A tryptophan in a surface loop marked the binding site on the target, a bacterial Activator of Hsp90 ATPase homologue 1/2-like C-terminal domain-containing protein. The site also took in a loop bearing phenylalanine, proline, aspartate and arginine, part of a helix, and the C-terminal tail.

Target sequence: MSNSFVYVTYIRTTPKKLWEALTAPEFNRQFFLCSYQESDWKVGSSWKLIFPDGRVADSGEILEIDPPRRLVIKWRNEWMPEIRQDGYTRCTFTIEPDGELMKLAVTHEADGPHRLIGNVAKGWPLVLASLKSLLETGKGFERPPSKA

Starting sequence of the 87-residue minibinder: GKLEVDVDIDKTGMSKKDIKMAELIAQSIRIYVFFIFFARDENAKEDKEVEIKEKTPDGKYEVDLKMLMRPNGDLEAKADLRLAKLN

In silico complex, binder last:
């Protein structure tokens, strides 16, 4: 059971556009599997990831925020009982210019074995590919598949 | 493995507004099952059957979601969605 996951991608965009896509609900819906985030985006504020129907998928708290470079979220899954029971994780987004590209690193980690880490390790690559597509082409991935 | 998801909406008693919300709920169920599909145990030795019954946050709808996960990695999901009974 892993306790850490790291994924790095490069996106042709600006720091401002990438930050807005990560934090604004209207952009979240376009890349984040039709889901969106709610927060006051201040250290100590609550944070939620919300399904299209209004149900809370994940929740937690903003631990650090330094636009447009860094965001750290305390993060617990609320919908899978066994995973919820493992408690909180920490998800860190770092954004760093590299010429005309933005290097985005996502680190999702827990202090010990945690079942959410294995779960997000499979989801983050798809979500981040959708984000890259949104920022580079104007279109994210519109659907979770109903048939594979 | 294959993923198949079928969400059935029982429209009995639903207004057009209720149906539109039910469609958003159905989309949310597909997202949930999609994450389950990617989190599945690829080394499982037997079928795993899971049933989840819950109400939406506003208490207006009930969802009965049944999932069958097979050792070959297939996941079949069937959800029934309806207006909730009186709270």
């Amino acid at each position: 059971m892993s306790n850490s996951f790291v994924y790095v991608t490069y996106i042709r965009t600006t720091p401002k556009k990438l930050w807005e896509a990560l934090t604004a609900p209207e952009f979240n819906r376009q890349f984040f599997l039709c889901s969106y985030q709610e927060s006051d985006w201040k250290v100590g504020s609550s944070w939620k990831l919300i399904f299209p129907d209004g149900r809370v998928a994940d929740s937690g708290e903003i631990l650090e925020i330094d636009p447009p470079r860094r965001l750290v979220i305390k993060w617990r899954n609320e919908w899978m009982p066994e995973i919820r029971q493992d408690g909180y994780t920490r998800c860190t987004f770092t954004i760093e210019p590299d010429g005309e590209l933005m290097k985005l690193a996502v680190t999702h980690e827990a202090d010990g074995p945690h079942r959410l880490i294995g779960n997000v390790a499979k989801g983050w690559p798809l979500v981040l590919a959708s984000l890259k597509s949104l920022l580079e082409t104007g279109k994210g991935f519109e659907r979770p598949p109903s048939k594979a | 493995g294959k993923l198949e998801v079928d969400v059935d909406i029982d429209k009995t008693g639903m207004s057009k507004k209720d149906i539109k919300m039910a469609e958003l709920i159905a989309q949310s169920i597909r997202i949930y099952v999609f994450f389950i599909f990617f989190a599945r145990d690829e080394n499982a030795k037997e079928d795993k059957e899971v049933e989840i019954k819950e109400k939406t946050p506003d208490g207006k709808y009930e969802v009965d979601l049944k999932m069958l996960m097979r050792p070959n990695g297939d996941l079949e999901a069937k959800a029934d969605l309806r207006l909730a009974k009186l709270n």

All structures and binding outcomes here were predicted by computer, and none was measured.

The binder's first helix made most of the starting interface. Its Leu24, Ile25, Gln27, Ser28 and Ile31 lay along the target's Phe51–Asp53 loop, Tyr32 rested on target Trp79, and Phe34 and Phe35 met target Leu33. Farther along, binder Phe38 reached target Lys122, while binder Glu54 and Pro57, outside the helix, contacted target Arg55. Each step applied script-chosen substitutions to the parent sequence, meaning the best design so far, and was compared with it.

Step 1, Phe37Trp in the first helix, left predicted affinity about level. The phenylalanine had no consistent partner, whereas the larger indole reached target Lys147 and Ala148, and binder Glu42 gained a salt bridge to target Lys122. Contacts with a chain's often mobile end may be worth little. The parent sequence stayed.

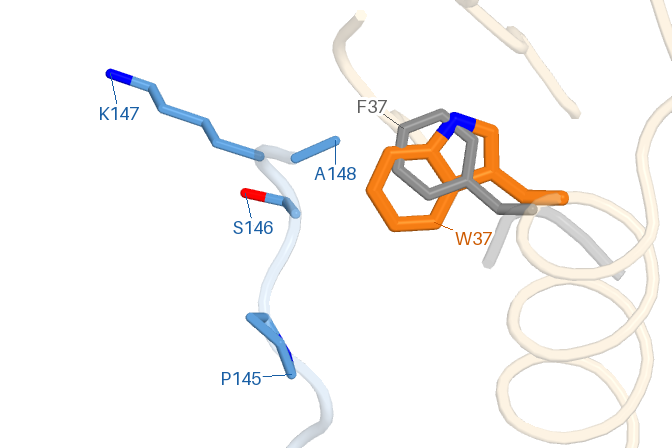
Phe37Trp near target Pro145, Ser146, Lys147 and Ala148, with the old side chain gray, the new one orange and target residues blue. In every panel, a dashed line is a polar contact in that particular model; the discussion ignores those that don't recur across predictions.

Step 2, Ser28Phe, was strongly disfavored by the calculation and was dropped. The serine had fitted against target Phe51 and Asp53, hydrogen bonding to the aspartate's backbone and side chain. The variant could not be placed reliably on the target, plausibly because a bulky ring without a hydroxyl neither fits that spot nor makes those bonds.

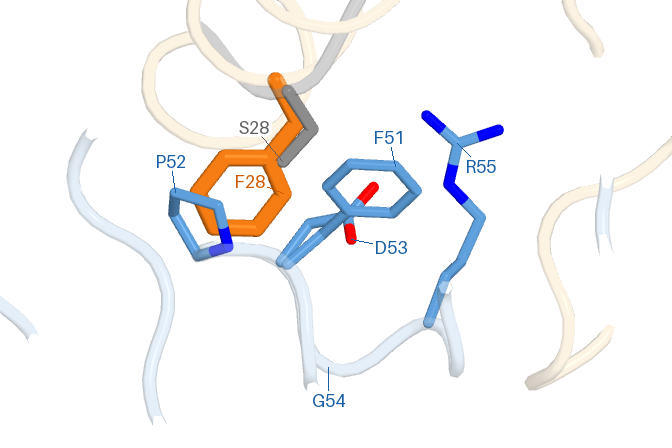
Ser28Phe, laid onto the parent's pose, with target Phe51, Pro52, Asp53, Gly54 and Arg55.

With Tyr32Arg in step 3, predicted affinity rose sharply, and the variant became the parent sequence. Tyrosine had touched only target Trp79. Arginine kept that contact, added target Phe51 and formed a salt bridge with Asp53, despite the like charge of target Arg55 nearby. Its long stem and flat, charged tip probably suited a patch both aromatic and acidic. Elsewhere, the backbone of binder Phe35 bonded to target Asn119, and binder Glu42 paired with target Lys122.

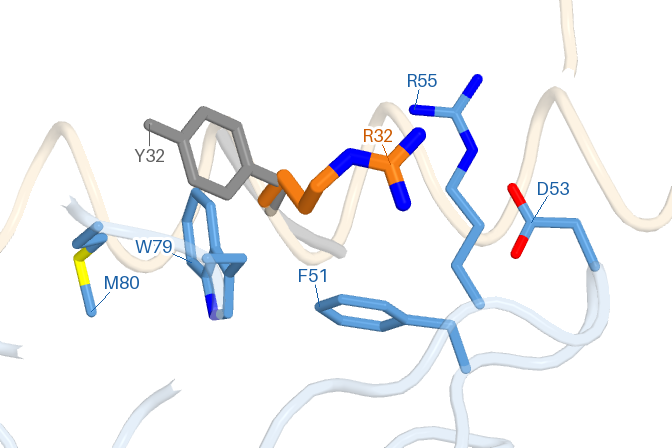
Tyr32Arg among target Phe51, Asp53, Arg55, Trp79 and Met80.

Step 4 put Glu4Lys in the first strand, and the calculation was indifferent. Either side chain only grazed target Ser146, so the charge reversal apparently had little to act on. It was not kept.

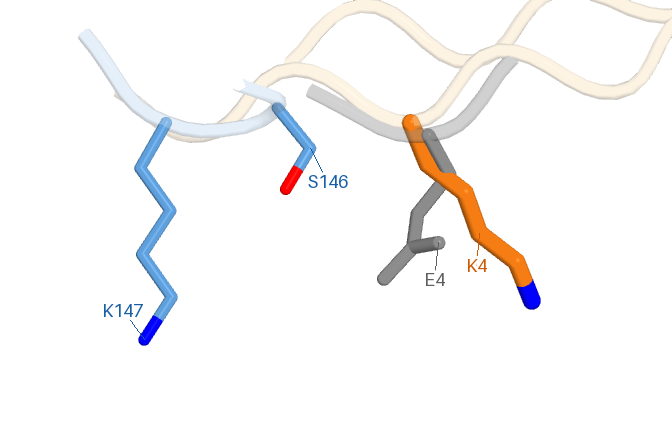
Glu4Lys beside target Ser146 and Lys147.

Ile25Arg/Lys55Gln, in step 5, was expected to be a much weaker binder and was set aside. Where isoleucine had brushed target Asp53, Arg25 made a salt bridge and bonded to its backbone; binder position 55 stayed marginal. Meanwhile binder Arg32 lost its own bridge to Asp53, Leu24 left target Pro52, and Phe35 lost its bond to target Asn119. The arginines may have competed for the aspartate, though neither substitution was tested alone.

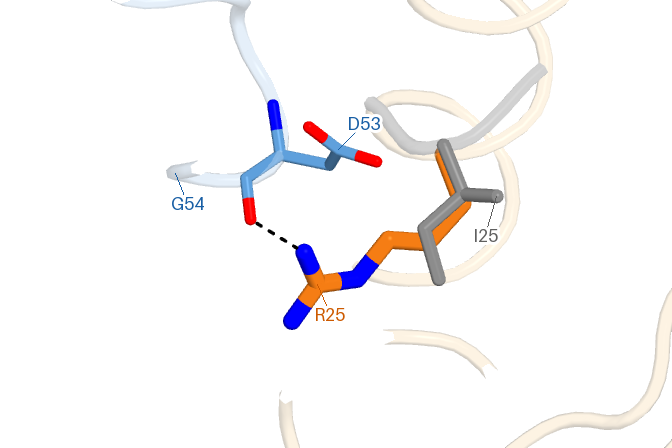
Ile25Arg beside target Asp53 and Gly54.

In step 6, Glu54Arg in the second strand made no appreciable difference to predicted affinity and was not retained. The salt bridge to target Arg55 disappeared, as did polar contacts with target Lys122, while binder Leu3, Val5 and Arg30 gained contacts with the target's tail. Either these changes balanced, or the bridge had contributed little.

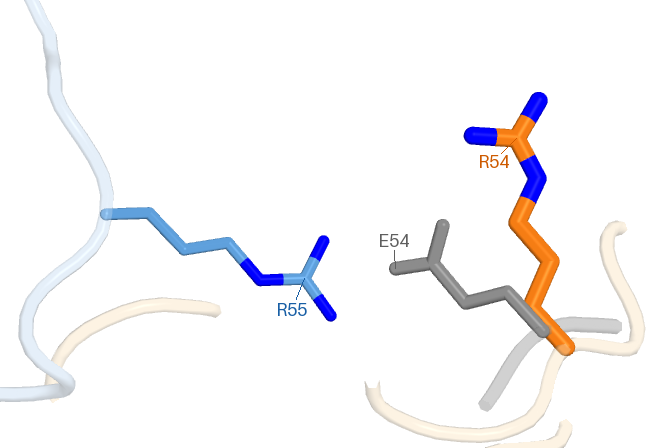
Glu54Arg with target Arg55.

Step 7 combined Arg32Met/Glu54Tyr, and predicted affinity fell, leaving the parent sequence in place. Methionine still lay against target Phe51 and Trp79 but could not pair with Asp53, and Tyr54 gave up the bridge to target Arg55. Since losing Glu54 had just been tolerated, position 32 was the likelier cause.

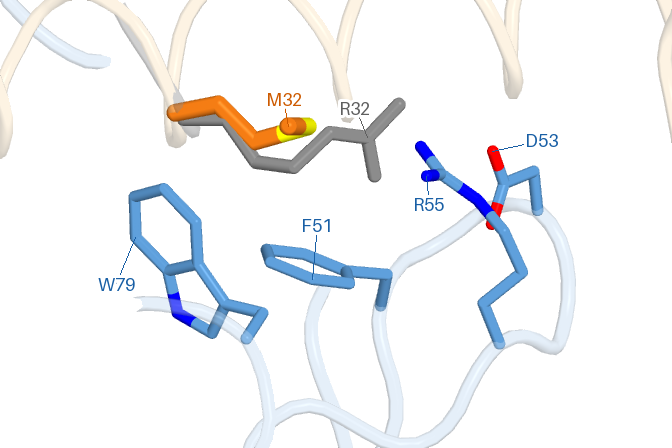
Arg32Met among target Phe51, Asp53, Arg55 and Trp79.

Ser28Thr/Phe37Trp, in step 8, was favored by the calculation, and both substitutions were carried forward. Threonine preserved serine's hydrogen bonds to target Asp53 and, with an extra methyl group, also met target Phe51, which the parent's serine no longer did. Position 37 lost its contact with target Ala148. Because Phe37Trp alone had been neutral earlier, Thr28 probably mattered more. Binder Gln27 gained a bond to the backbone of target Pro144, while Arg32 lost its salt bridge, suggesting that this pairing was dispensable.

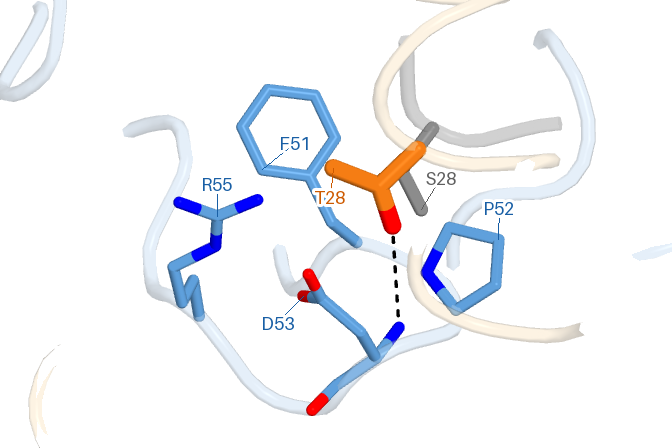
Ser28Thr against target Phe51, Pro52, Asp53 and Arg55.

Step 9 made Thr28Ser/Arg32Pro, and predicted affinity fell steeply. Ser28 lost target Phe51 and the bond to the Asp53 backbone. Pro32 still touched target Phe51 and Trp79, but the binder shifted, drawing its Leu24 and Gln27 away from target Pro52. Serine had served in earlier parents, so the main suspect was proline, which lacks the amide hydrogen a helix needs. The pair was discarded.

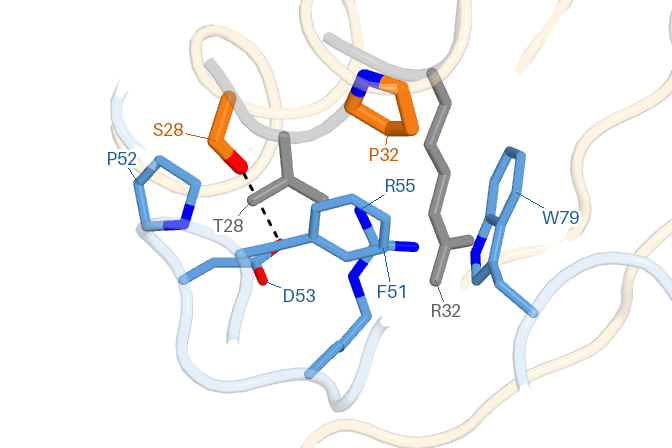
Thr28Ser/Arg32Pro with target Phe51, Pro52, Asp53, Arg55 and Trp79.

Asp6Ile, in step 10, was expected to bind about as well as the parent sequence and did not replace it. This first-strand aspartate had only skimmed target Ala148, and isoleucine found no lasting hydrophobic partner.

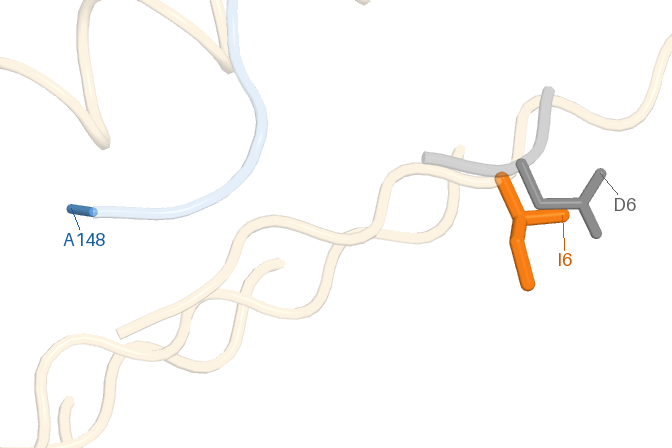
Asp6Ile near target Ala148.

Step 11 introduced Thr28Asp/Arg30Ile/Phe35Gln/Phe38Gln, which the calculation heavily disfavored. In the parent, Thr28 had bonded to target Asp53 and Arg30 to the backbone of target Ser146, while Phe35 touched target Trp79 and Phe38 covered target Lys122 and Gly123. The variant had no dependable binding arrangement and was dropped. A carboxylate facing Asp53 and the loss of nonpolar surface were both plausible causes, but could not be separated.

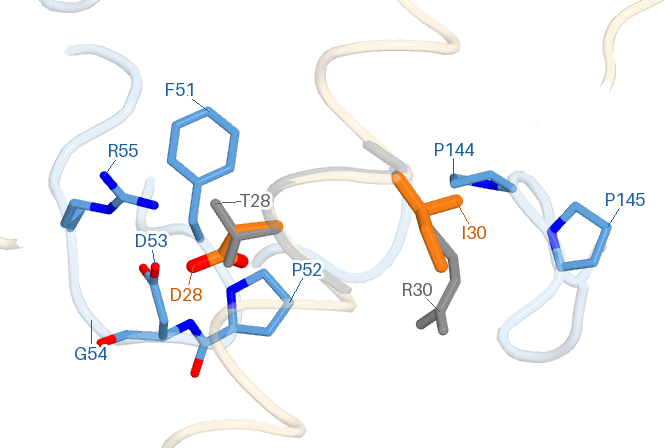
Thr28Asp/Arg30Ile, laid onto the parent's pose, with target Phe51 through Arg55, Pro144 and Pro145.

In step 12, Leu24Asp/Gln27Leu/Arg32Phe/Pro57Lys was expected to be a far weaker binder and went no further. Asp24 stayed against target Pro52 and Asp53, setting acid beside acid. Leu27 touched target Cys34 and Arg143 but lost the hydrogen bond to Pro144, and binder Arg30 lost its bond to target Ser146. Phe32 kept its aromatic neighbors, while Lys57 left target Arg55. Any of these changes could have contributed.

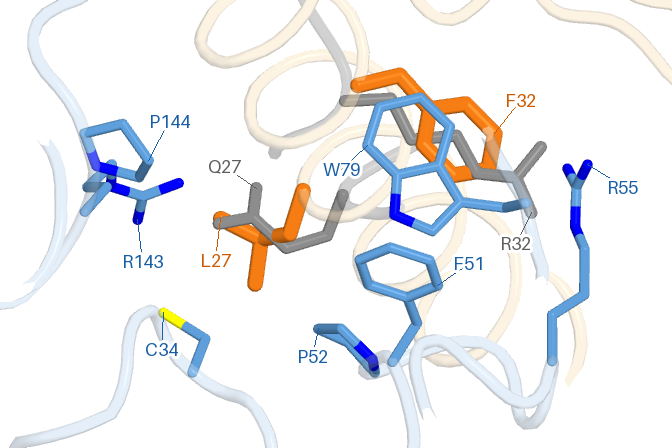
Gln27Leu/Arg32Phe with target Cys34, Phe51, Pro52, Arg55, Trp79, Arg143 and Pro144.

With Gln27Asn in step 13, predicted affinity fell, so glutamine stayed. Asparagine retained target Pro52 but lost Ser146 and the bond to the Pro144 backbone, and binder Arg30 also came off Pro144. Shorter by a methylene, the side chain apparently could not span from the target's loop to its tail.

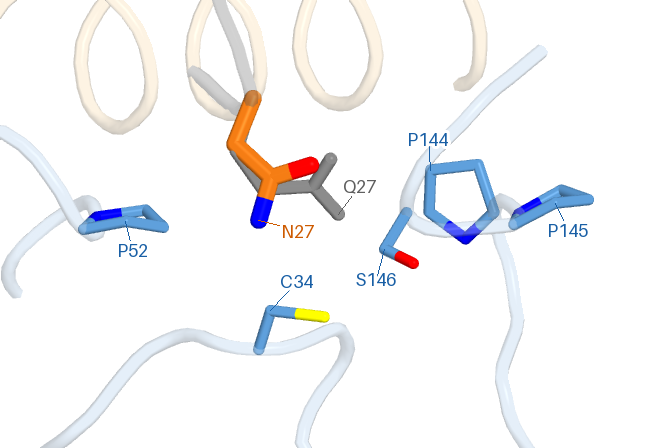
Gln27Asn among target Cys34, Pro52, Pro144, Pro145 and Ser146.

Step 14, Lys2Ser/Val5Ile/Phe35Trp/Phe38Leu, was expected to be a stronger binder and became the parent sequence. Phe35 had touched only target Trp79, whereas the broader indole also reached target Leu33 and Gly123. Leu38 sat more loosely than phenylalanine on target Lys122 and Gly123, and binder positions 2 and 5 had little or no contact before or after. The contacts pointed to Trp35, but no variant isolated it.

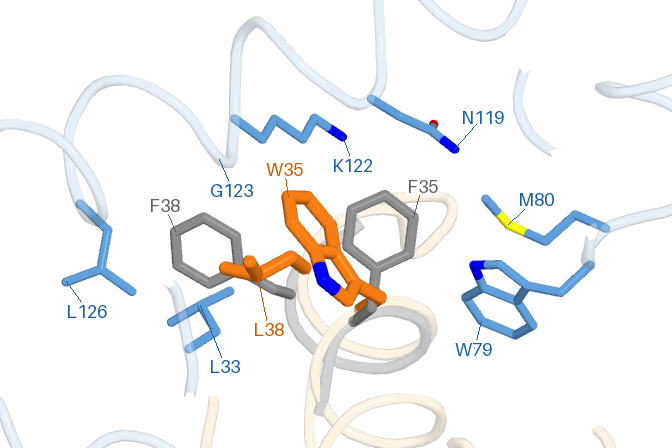
Phe35Trp/Phe38Leu with target Leu33, Trp79, Met80, Asn119, Lys122, Gly123 and Leu126.

After Leu24His/Arg32Trp in step 15, predicted affinity held roughly steady, and neither substitution was kept. Histidine matched leucine's contacts with target Pro52 and Asp53. Trp32 lay on target Phe51, Trp79 and Arg55 without arginine's like charge, and binder Met21 gained target Asp53. A large, flat indole may therefore be able to stand in for arginine, at least alongside His24.

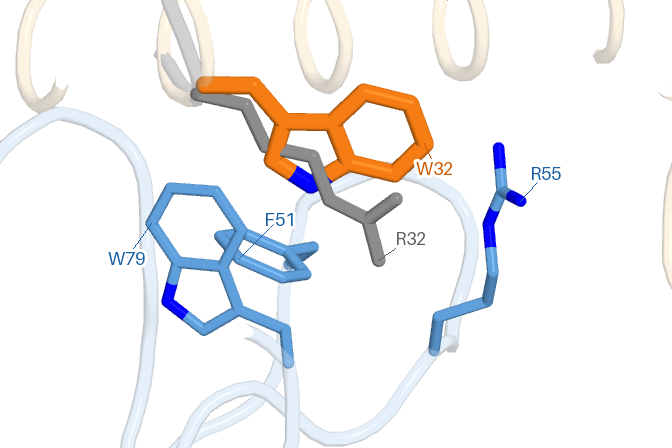
Arg32Trp among target Phe51, Arg55 and Trp79.

Step 16, Arg30Lys, was neither favored nor disfavored, and arginine remained. It had rested on target Pro144 and bonded to the Ser146 backbone, whereas lysine only grazed Pro144. Binder Glu42 regained its bridge to target Lys122, so the loss was perhaps offset, or simply minor.

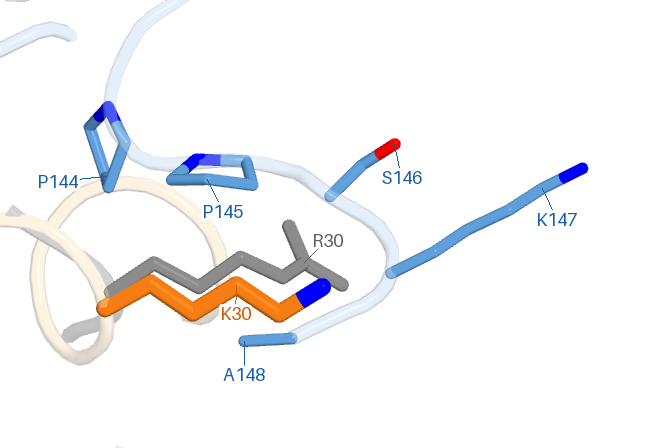
Arg30Lys along target Pro144 through Ala148.

The best design overall came from step 14 and was expected to be a far stronger binder than the start, with a confidently modelled interface. It carried Lys2Ser/Val5Ile/Ser28Thr/Tyr32Arg/Phe35Trp/Phe37Trp/Phe38Leu.

Final sequence: GSLEIDVDIDKTGMSKKDIKMAELIAQTIRIRVFWIWLARDENAKEDKEVEIKEKTPDGKYEVDLKMLMRPNGDLEAKADLRLAKLN

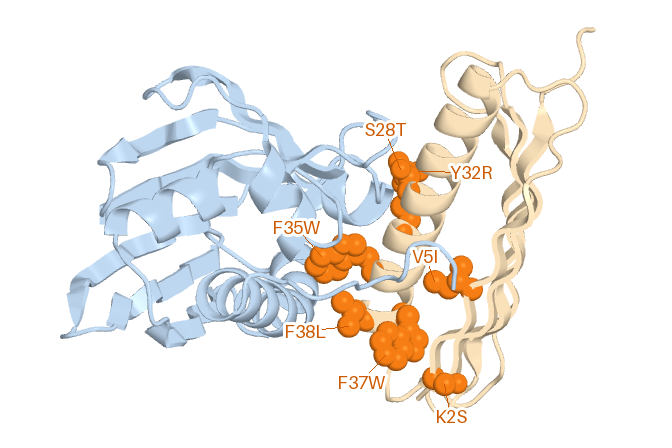
The whole final complex, with the target pale blue, the binder pale orange and side chains that differ from the start as orange spheres.

For this target, the predictions favored a helix combining well-placed hydrogen bonds with aromatic packing. At binder position 28 they preferred a small hydroxyl side chain facing target Asp53, with threonine apparently ahead of serine. At 27 they preferred glutamine, long enough to bond to the backbone of target Pro144. At 32, against target Phe51 and Trp79, arginine did far better than tyrosine, and tryptophan seemed comparable to arginine, so a salt bridge did not appear essential. Binder Ile31, Phe34 and Trp35 formed a hydrophobic face over target Leu33, Phe51, Trp79 and Leu126, although the first two were never varied and the last was favored only within a group.

Binder positions 4, 6, 30, 37 and 54 each tolerated a single substitution with little predicted effect. The calculation disfavored bulk at 28 and a shorter amide at 27. On the less certain evidence of combined substitutions, it also argued against proline or methionine at 32, acids at 24 or 28, and a further arginine at 25 beside target Asp53.